Side-chain replacements in a nanobody directed at a Caulobacter DUF6916 family protein

The binder covers a patch of strands and adjoining loops on a DUF6916 family protein from Caulobacter, a surface that mixes nonpolar side chains with acidic and basic ones. The binder is a 125-residue nanobody, and residues are numbered sequentially along each chain, not by an antibody scheme. All structures and binding effects are computed predictions, not measurements.

Target sequence: MTKLLMREDFEPHIGKQFRFVGAEFSLPLDRIEGSGEQPPGYARPPFVLIFRGPKPGPVLPGGIYDVEVETGETFWIHVSPIQTMAADRQEYQSVMA

Starting binder sequence: DVQLVESGGGSVQAGGSLRLSCAASGKTSNIVEMGWFRQAPGKEREGVAAGNRVTGETYYADSVKGRFTVSLDNAENTVYLQMNSLKPEDTALYYCAARDPFRQYRDGSGGFVYWGQGTQVTVSS

Predicted complex (target, then binder):
Amino acid sequence: MTKLLMREDFEPHIGKQFRFVGAEFSLPLDRIEGSGEQPPGYARPPFVLIFRGPKPGPVLPGGIYDVEVETGETFWIHVSPIQTMAADRQEYQSVMA
Amino acid sequence: DVQLVESGGGSVQAGGSLRLSCAASGKTSNIVEMGWFRQAPGKEREGVAAGNRVTGETYYADSVKGRFTVSLDNAENTVYLQMNSLKPEDTALYYCAARDPFRQYRDGSGGFVYWGQGTQVTVSS
């Protein structure tokens, strides 16, 4: 079990490449979604990381990955591909509820 | 939960215009994207246009770029689709949809999870 990740751990890394160790994927963090409100029973305000990948092209399978930001920071996160309306990219989410 | 209600569909001649509206009600604070899909008889449902409430970015299917404009009114939890220069191939049932990434859906297919009942658009030649 990893430490409780916070939105602030990722905000400096919007736009940076995240290398998905073992999967031969490097994807930029596109944006962070979430209202900032902390519902009752949550340990943190929930947020979602959104990564972009190429389309067409290989799709990173859903799973748990060690990731390394291009600046050296590392995290252990679950990601999964999601359907998006954008025709020119694949998107992936990591839900931090 | 969230309820989506579409309006604005109808019949129009080719070259005409229609404006669709979709209002969301209920627990809307976690909705991050709203958009429009369509399905013609015998075809798979396809994405048409969407707007992201976080970034303000809008997205369009290639077949509608330059003719359709999606817009969001975040204060009213409403998405609009302005459809200009309509063609017979635009005939379809148009669905409003919304994405809530925090809805409890363990399998990781986050996507659009709330759907309206659809509003028919018919374009005659």

Each trial makes one or more replacements in the parent sequence, meaning the best design up to that point, and is compared with it.

Trial 1 makes F102I in CDR3, and the variant shows a predicted loss of affinity relative to the parent sequence. The binder's Phe102 lies against target Gly34, Pro46, Phe47, Val48 and Val95, whereas the variant cannot be placed reliably. Isoleucine is also nonpolar, but probably covers this broad patch less well than a flat ring.

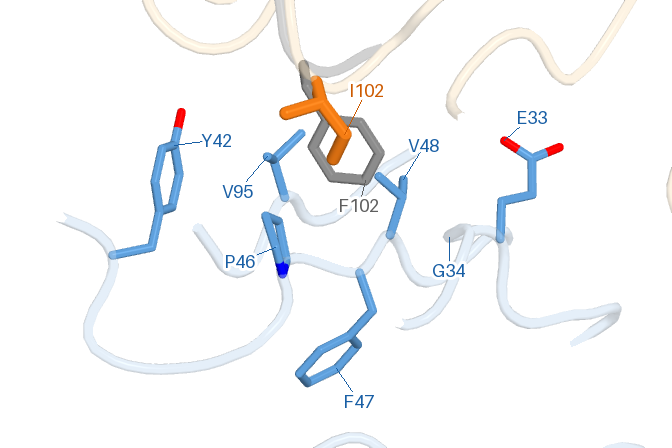
F102I near target Pro46, Phe47, Val48 and Val95, with the old side chain gray, the new one orange and target residues blue. The close-ups each come from a single predicted structure, whose polar contacts are dashed; the text counts only contacts that most of the models share.

In trial 2, A50P+N52F+F112R is predicted to loosen the grip on the target. In CDR2, Ala50 rests against target Met85 and Asn52 hydrogen-bonds to target Glu33, while Phe112 in CDR3 has no lasting contact. The variant's position is uncertain. Proline may distort the strand and phenylalanine cannot form that hydrogen bond, but the effects are not separable.

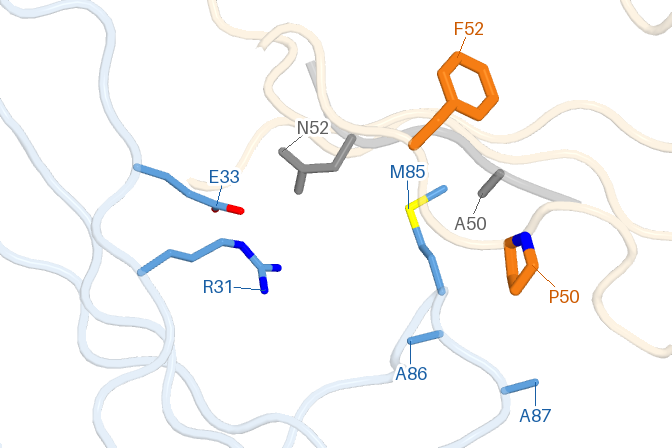
A50P and N52F near target Arg31, Glu33 and Met85.

Trial 3 introduces P101I, and predicted binding trails that of the parent sequence. The binder's Pro101 meets target Val48, and no dependable arrangement emerges with isoleucine. Proline restricts the backbone, so it may also hold its neighbor Phe102 in place.

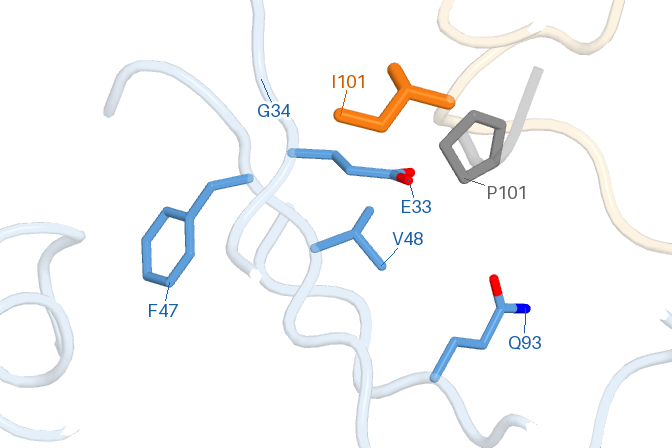
P101I near target Phe47, Val48 and Gln93.

In trial 4, V113F is expected to raise affinity. Neither side chain contacts the target consistently at this stage, but the binder's Gly110 gains a backbone-to-backbone hydrogen bond with target Gln83. The ring may act indirectly, by changing how CDR3 sits. V113F is carried forward.

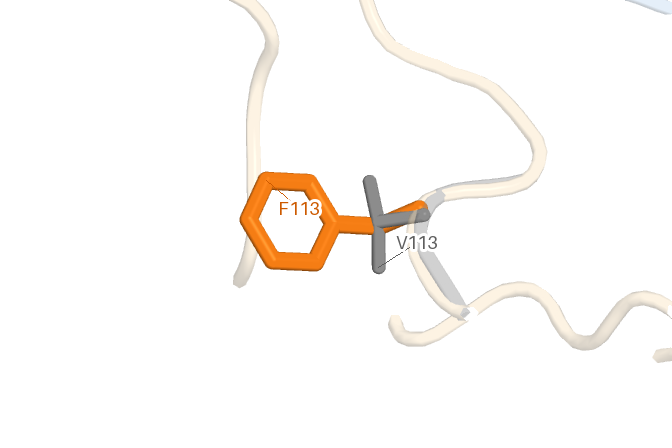
V113F, with no target residue close enough to be drawn.

Trial 5 combines N30L+Y59R+G110N and shows a large predicted loss of affinity. In the parent sequence, Asn30 grazes target Ser35, Gly110 makes the new backbone bond, and Tyr59 lies over target Met85 and Ala86 while hydrogen-bonding to Arg89. The variant has no well-defined placement. An arginine facing target Arg89 could be repelled, although the other replacements may contribute.

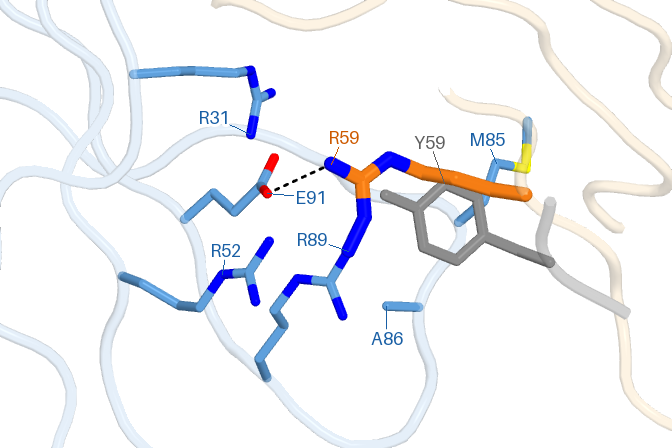
Y59R near target Met85, Ala86 and Arg89.

In trial 6, the modelled grip of the S29R+R99Y+Y105L variant loosens greatly. The binder's Ser29 and Tyr105 make only glancing contacts, whereas its Arg99 forms a salt bridge with target Glu33, despite lying near target Arg31. The variant cannot be positioned with confidence. Removing that positive charge is a plausible cause, though it is not tested alone.

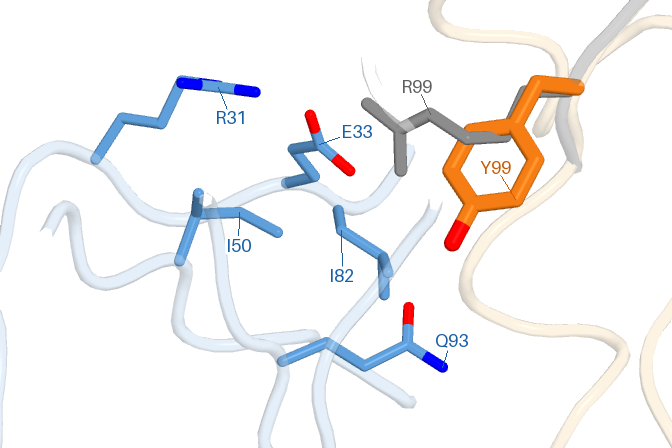
R99Y, overlaid on the parent complex, near target Arg31, Glu33 and Ile82.

Trial 7 makes Y59F+P101N+G110F, and predicted binding falls far behind that of the parent sequence. The binder loses the hydroxyl that reaches target Arg89, the proline against target Val48 and the flexible glycine bonded to target Gln83. No reliable complex results. The proline is a reasonable suspect given trial 3, but any of the three could matter.

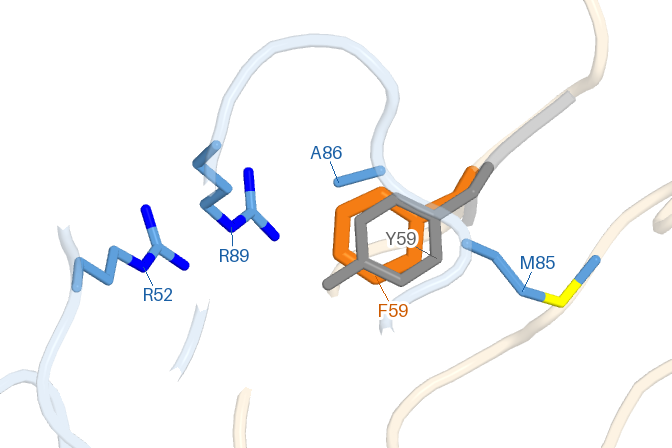
Y59F near target Arg52, Met85, Ala86 and Arg89.

In trial 8, Y105P+S109P+F112I is expected to raise affinity substantially. The binder's Tyr105 brushes target Gln83 and its Ser109 brushes Ser80 and Pro81, while neither proline keeps a steady contact. Phe112, by now against target Met85, gives way to an isoleucine against Gln83.

Elsewhere, the binder's own Glu33 settles against target Met85 and hydrogen-bonds to its backbone, though it also nears the like-charged target Glu91. Hydrogen bonds from binder Tyr59 to target Arg89 and from the binder's Gly108 backbone to target Ser80 disappear. The prolines may stiffen CDR3 in a suitable shape, but no single replacement can be credited. All three are carried forward.

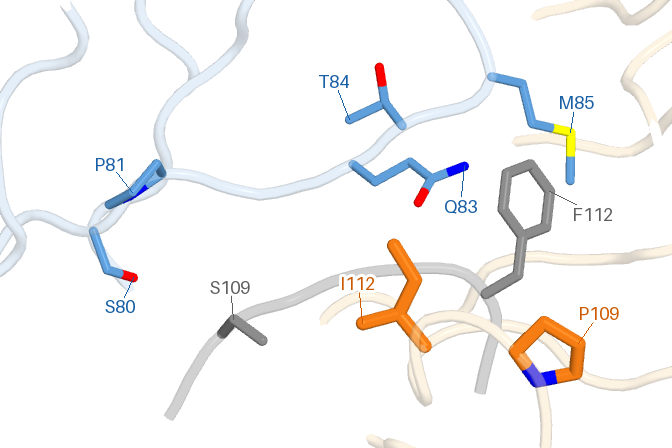
F112I and S109P near target Ser80, Pro81, Gln83 and Met85.

Trial 9 introduces V32D in CDR1 and shows a predicted gain in affinity. Like valine, the aspartate touches target Glu33, now placing like charges together, so this contact does not explain the gain. The benefit may come from the neighboring binder Glu33, which gains contact and a hydrogen bond with target Thr84. The Tyr59 bond to target Arg89 also returns, while Arg99 loses its salt bridge to target Glu33 and Ile112 leaves target Gln83. V32D is carried forward.

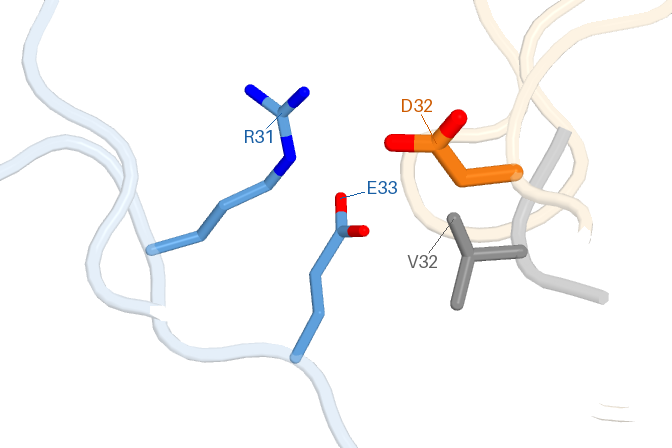
V32D near target Arg31 and Glu33.

In trial 10, D32F+Y59L+G111A is predicted to loosen the grip sharply. Phe32 lies against target Glu33 and Gly34, Leu59 keeps target Ala86 but loses Met85 and Arg89, and Ala111 gives up the glycine's faint contact with target Gln83. The binder's Glu33 loses its hydrogen bonds to target Thr84 and Met85, instead pairing with target Arg31 close to target Glu33. That salt bridge and the restored one from Arg99 to target Glu33 apparently do not compensate.

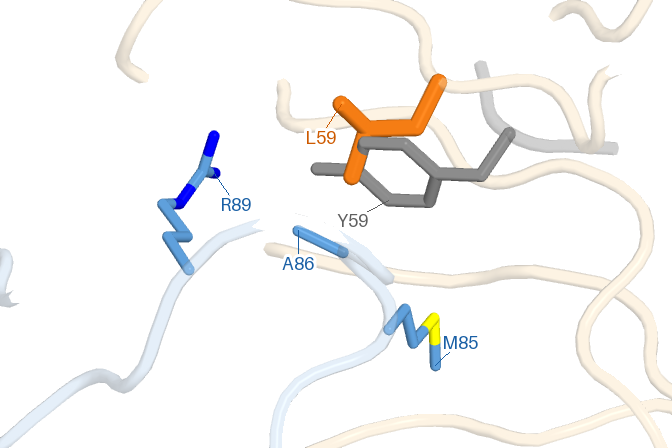
Y59L near target Met85, Ala86 and Arg89.

Trial 11 makes R106Y, and predicted binding resembles that of the parent sequence, which is retained. Neither residue engages the target steadily, which probably explains the tolerance. The binder's Asp32 gains a salt bridge with target Arg31 and Ile112 meets target Gln83, without evident benefit.

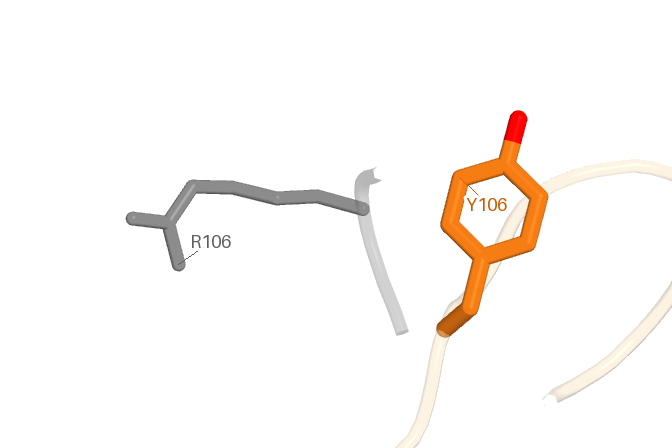
R106Y, with the earlier binder overlaid on the new complex and no target residue close enough to be drawn.

In trial 12, M34I+V54I+G110A is expected to leave affinity about the same. Position 34 of the binder still skims target Met85, position 54 still rests against target Glu33, and Ala110 drops what is now only a marginal contact with target Gln83. The Asp32 salt bridge to target Arg31 appears again. These conservative replacements change little and are not kept.

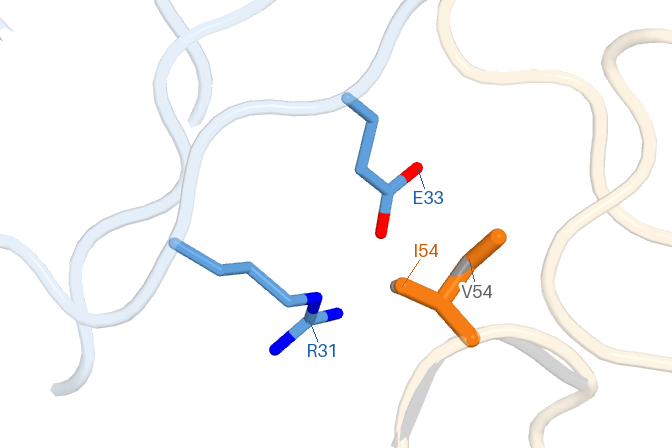
V54I near target Arg31 and Glu33.

Trial 13 combines G35D+N52R+F113Y and shows a large predicted loss of affinity. In the parent sequence, Gly35 just reaches target Met85, Asn52 just reaches target Arg31, and Phe113 now lies across target Gln83, Thr84 and Met85. The variant's placement is unresolved. An added charge and hydroxyl near the nonpolar methionine, or an arginine near Arg31, could each be unfavorable.

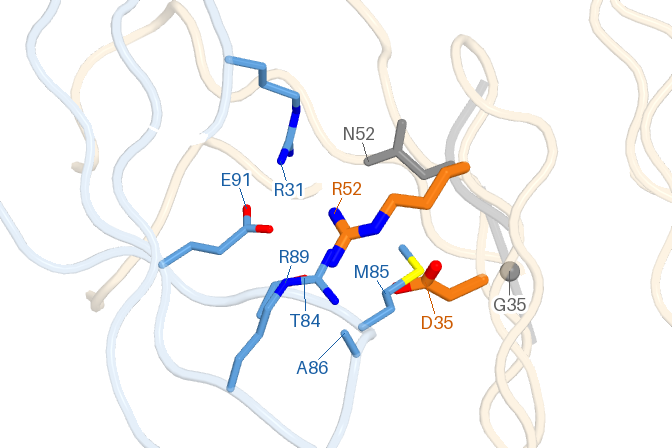
N52R and G35D, overlaid on the parent complex, near target Arg31, Thr84 and Met85.

In trial 14, the predicted grip of the G111S variant neither tightens nor loosens appreciably. Serine loses the glycine's slight contact with target Gln83, and Asp32 again pairs with target Arg31. There seems to be room for a small side chain but little to gain, and glycine stays.

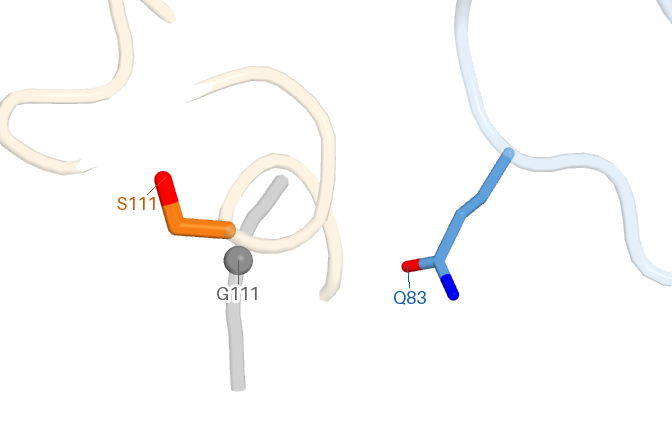
G111S near target Gln83.

Trial 15 introduces Y59E, and predicted binding is similar to that of the parent sequence. Glutamate keeps the contact with target Ala86 and exchanges the hydrogen bond to Arg89 for a salt bridge, but loses Met85 and approaches the like-charged target Asp88. The binder also gains a Gly111 backbone bond to target Gln83 and the Asp32 pairing with target Arg31. Gains and costs may cancel, and tyrosine stays.

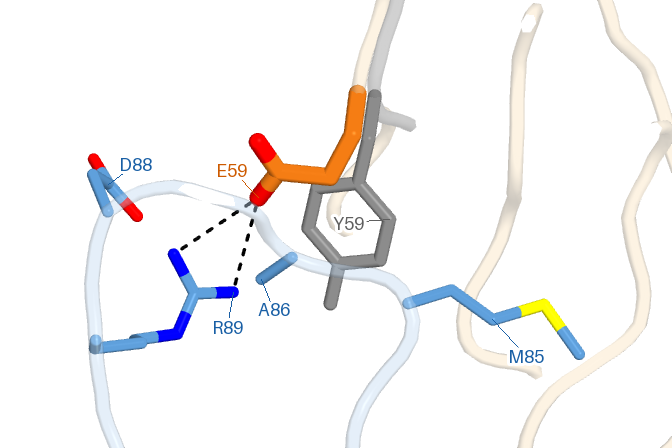
Y59E near target Met85, Ala86, Asp88 and Arg89.

In trial 16, V54L+E57T+G110Q is expected to leave affinity essentially intact. Leu54 maintains the contact with target Glu33, but Thr57 forfeits the glutamate's salt bridges to target Arg52 and Arg89, and binder Thr55 leaves target Arg31. In CDR3, Gln110 meets target Gln83, Pro105 and Pro109 reach target Ile82, and the Arg103 backbone bonds to target Gln93. Either these additions offset the losses or the salt bridges contribute little. The parent sequence is retained.

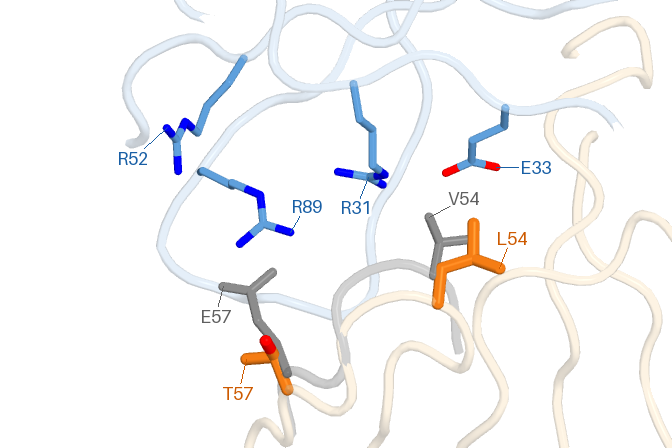
V54L and E57T near target Arg31, Glu33, Arg52 and Arg89.

Trial 17 makes G35L+A98L+R99E and shows a steep predicted drop in affinity. The binder's Gly35 and Ala98 lie at the edge of target Met85, and Arg99, still near target Arg31, now bonds to the target's Gln83 backbone and pairs with its Glu91. No trustworthy arrangement is found for the variant. The leucines may crowd Met85, and the charge reversal would be expected to repel Glu91.

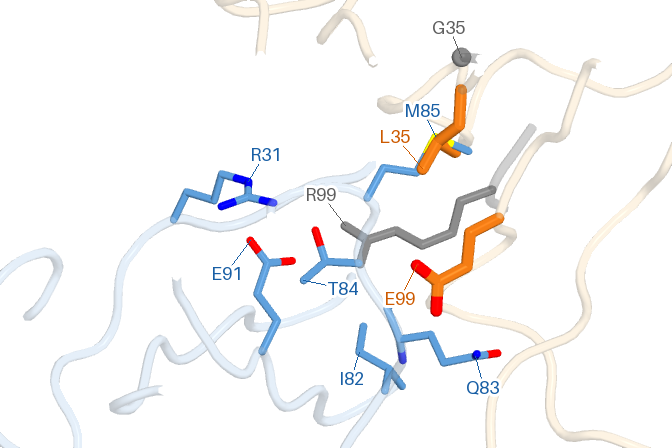
R99E and G35L, overlaid on the parent complex, near target Arg31, Gln83, Met85 and Glu91.

In trial 18, the modelled grip of the D32Y+N52M+Y59V variant loosens markedly. The replacements put a bulky ring where Asp32 meets target Glu33, a nonpolar chain where Asn52 grazes target Arg31, and a short side chain where Tyr59 spans target Met85, Ala86 and Arg89. The variant's position is uncertain. The outcome echoes trial 10, which also pairs an aromatic residue at 32 with an aliphatic one at 59, but neither trial separates them.

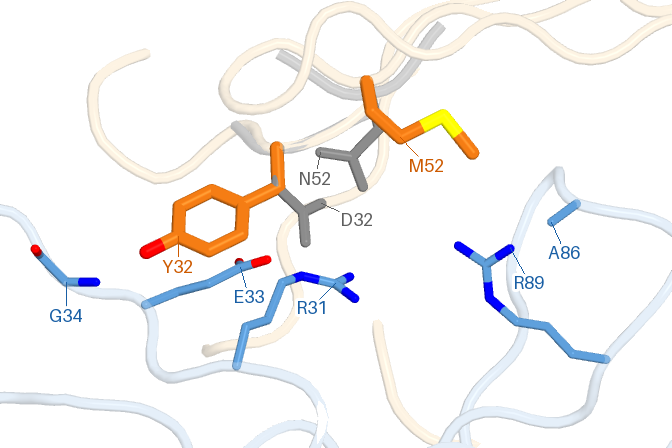
D32Y and N52M, overlaid on the parent complex, near target Arg31, Glu33 and Arg89.

The best design overall is that of trial 9, carrying V32D+Y105P+S109P+F112I+V113F. It is predicted to bind far better than the starting binder, and its interface is modelled with confidence.

Final binder sequence: DVQLVESGGGSVQAGGSLRLSCAASGKTSNIDEMGWFRQAPGKEREGVAAGNRVTGETYYADSVKGRFTVSLDNAENTVYLQMNSLKPEDTALYYCAARDPFRQPRDGPGGIFYWGQGTQVTVSS

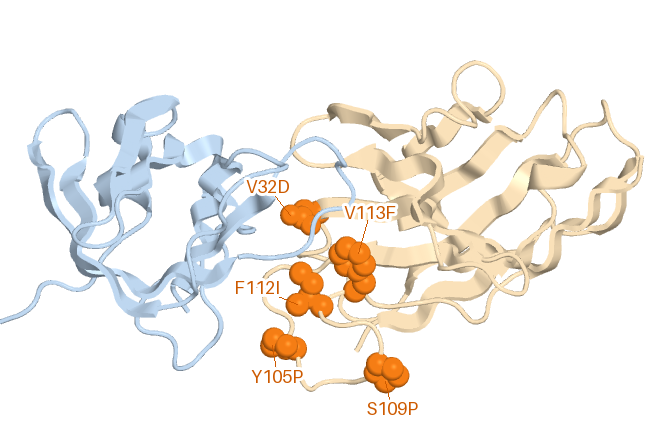
The whole final complex, with the target pale blue, the binder pale orange and side chains that differ from the start as orange spheres.

Against this target, the predictions favor covering two nonpolar features. The patch of target Pro46, Phe47, Val48 and Val95 suits an aromatic ring at binder position 102 with proline at 101, since isoleucine at either lowers predicted affinity. Target Met85 is surrounded by binder Phe37, Ala50, Tyr59 and Phe113, with Ile112 nearby against target Ile82. The favored CDR3 also has prolines at 105 and 109, although their benefit is seen only together with Ile112.

Among polar residues, the predictions favor aspartate over valine at binder position 32, with binder Glu33 hydrogen-bonded to target Thr84 and the Met85 backbone, and Arg99 paired with target Glu91. Position 59 accepts tyrosine or glutamate, both able to engage target Arg89. Positions 54, 106, 110 and 111 allow some variation, and an extra salt bridge does not by itself improve the prediction. On the weaker evidence of combined replacements, the changes to avoid are bulk or charge at 35 and 98 beside target Met85, large side chains at 32 and 52, loss of the positive charge at 99, and a basic or purely nonpolar residue at 59.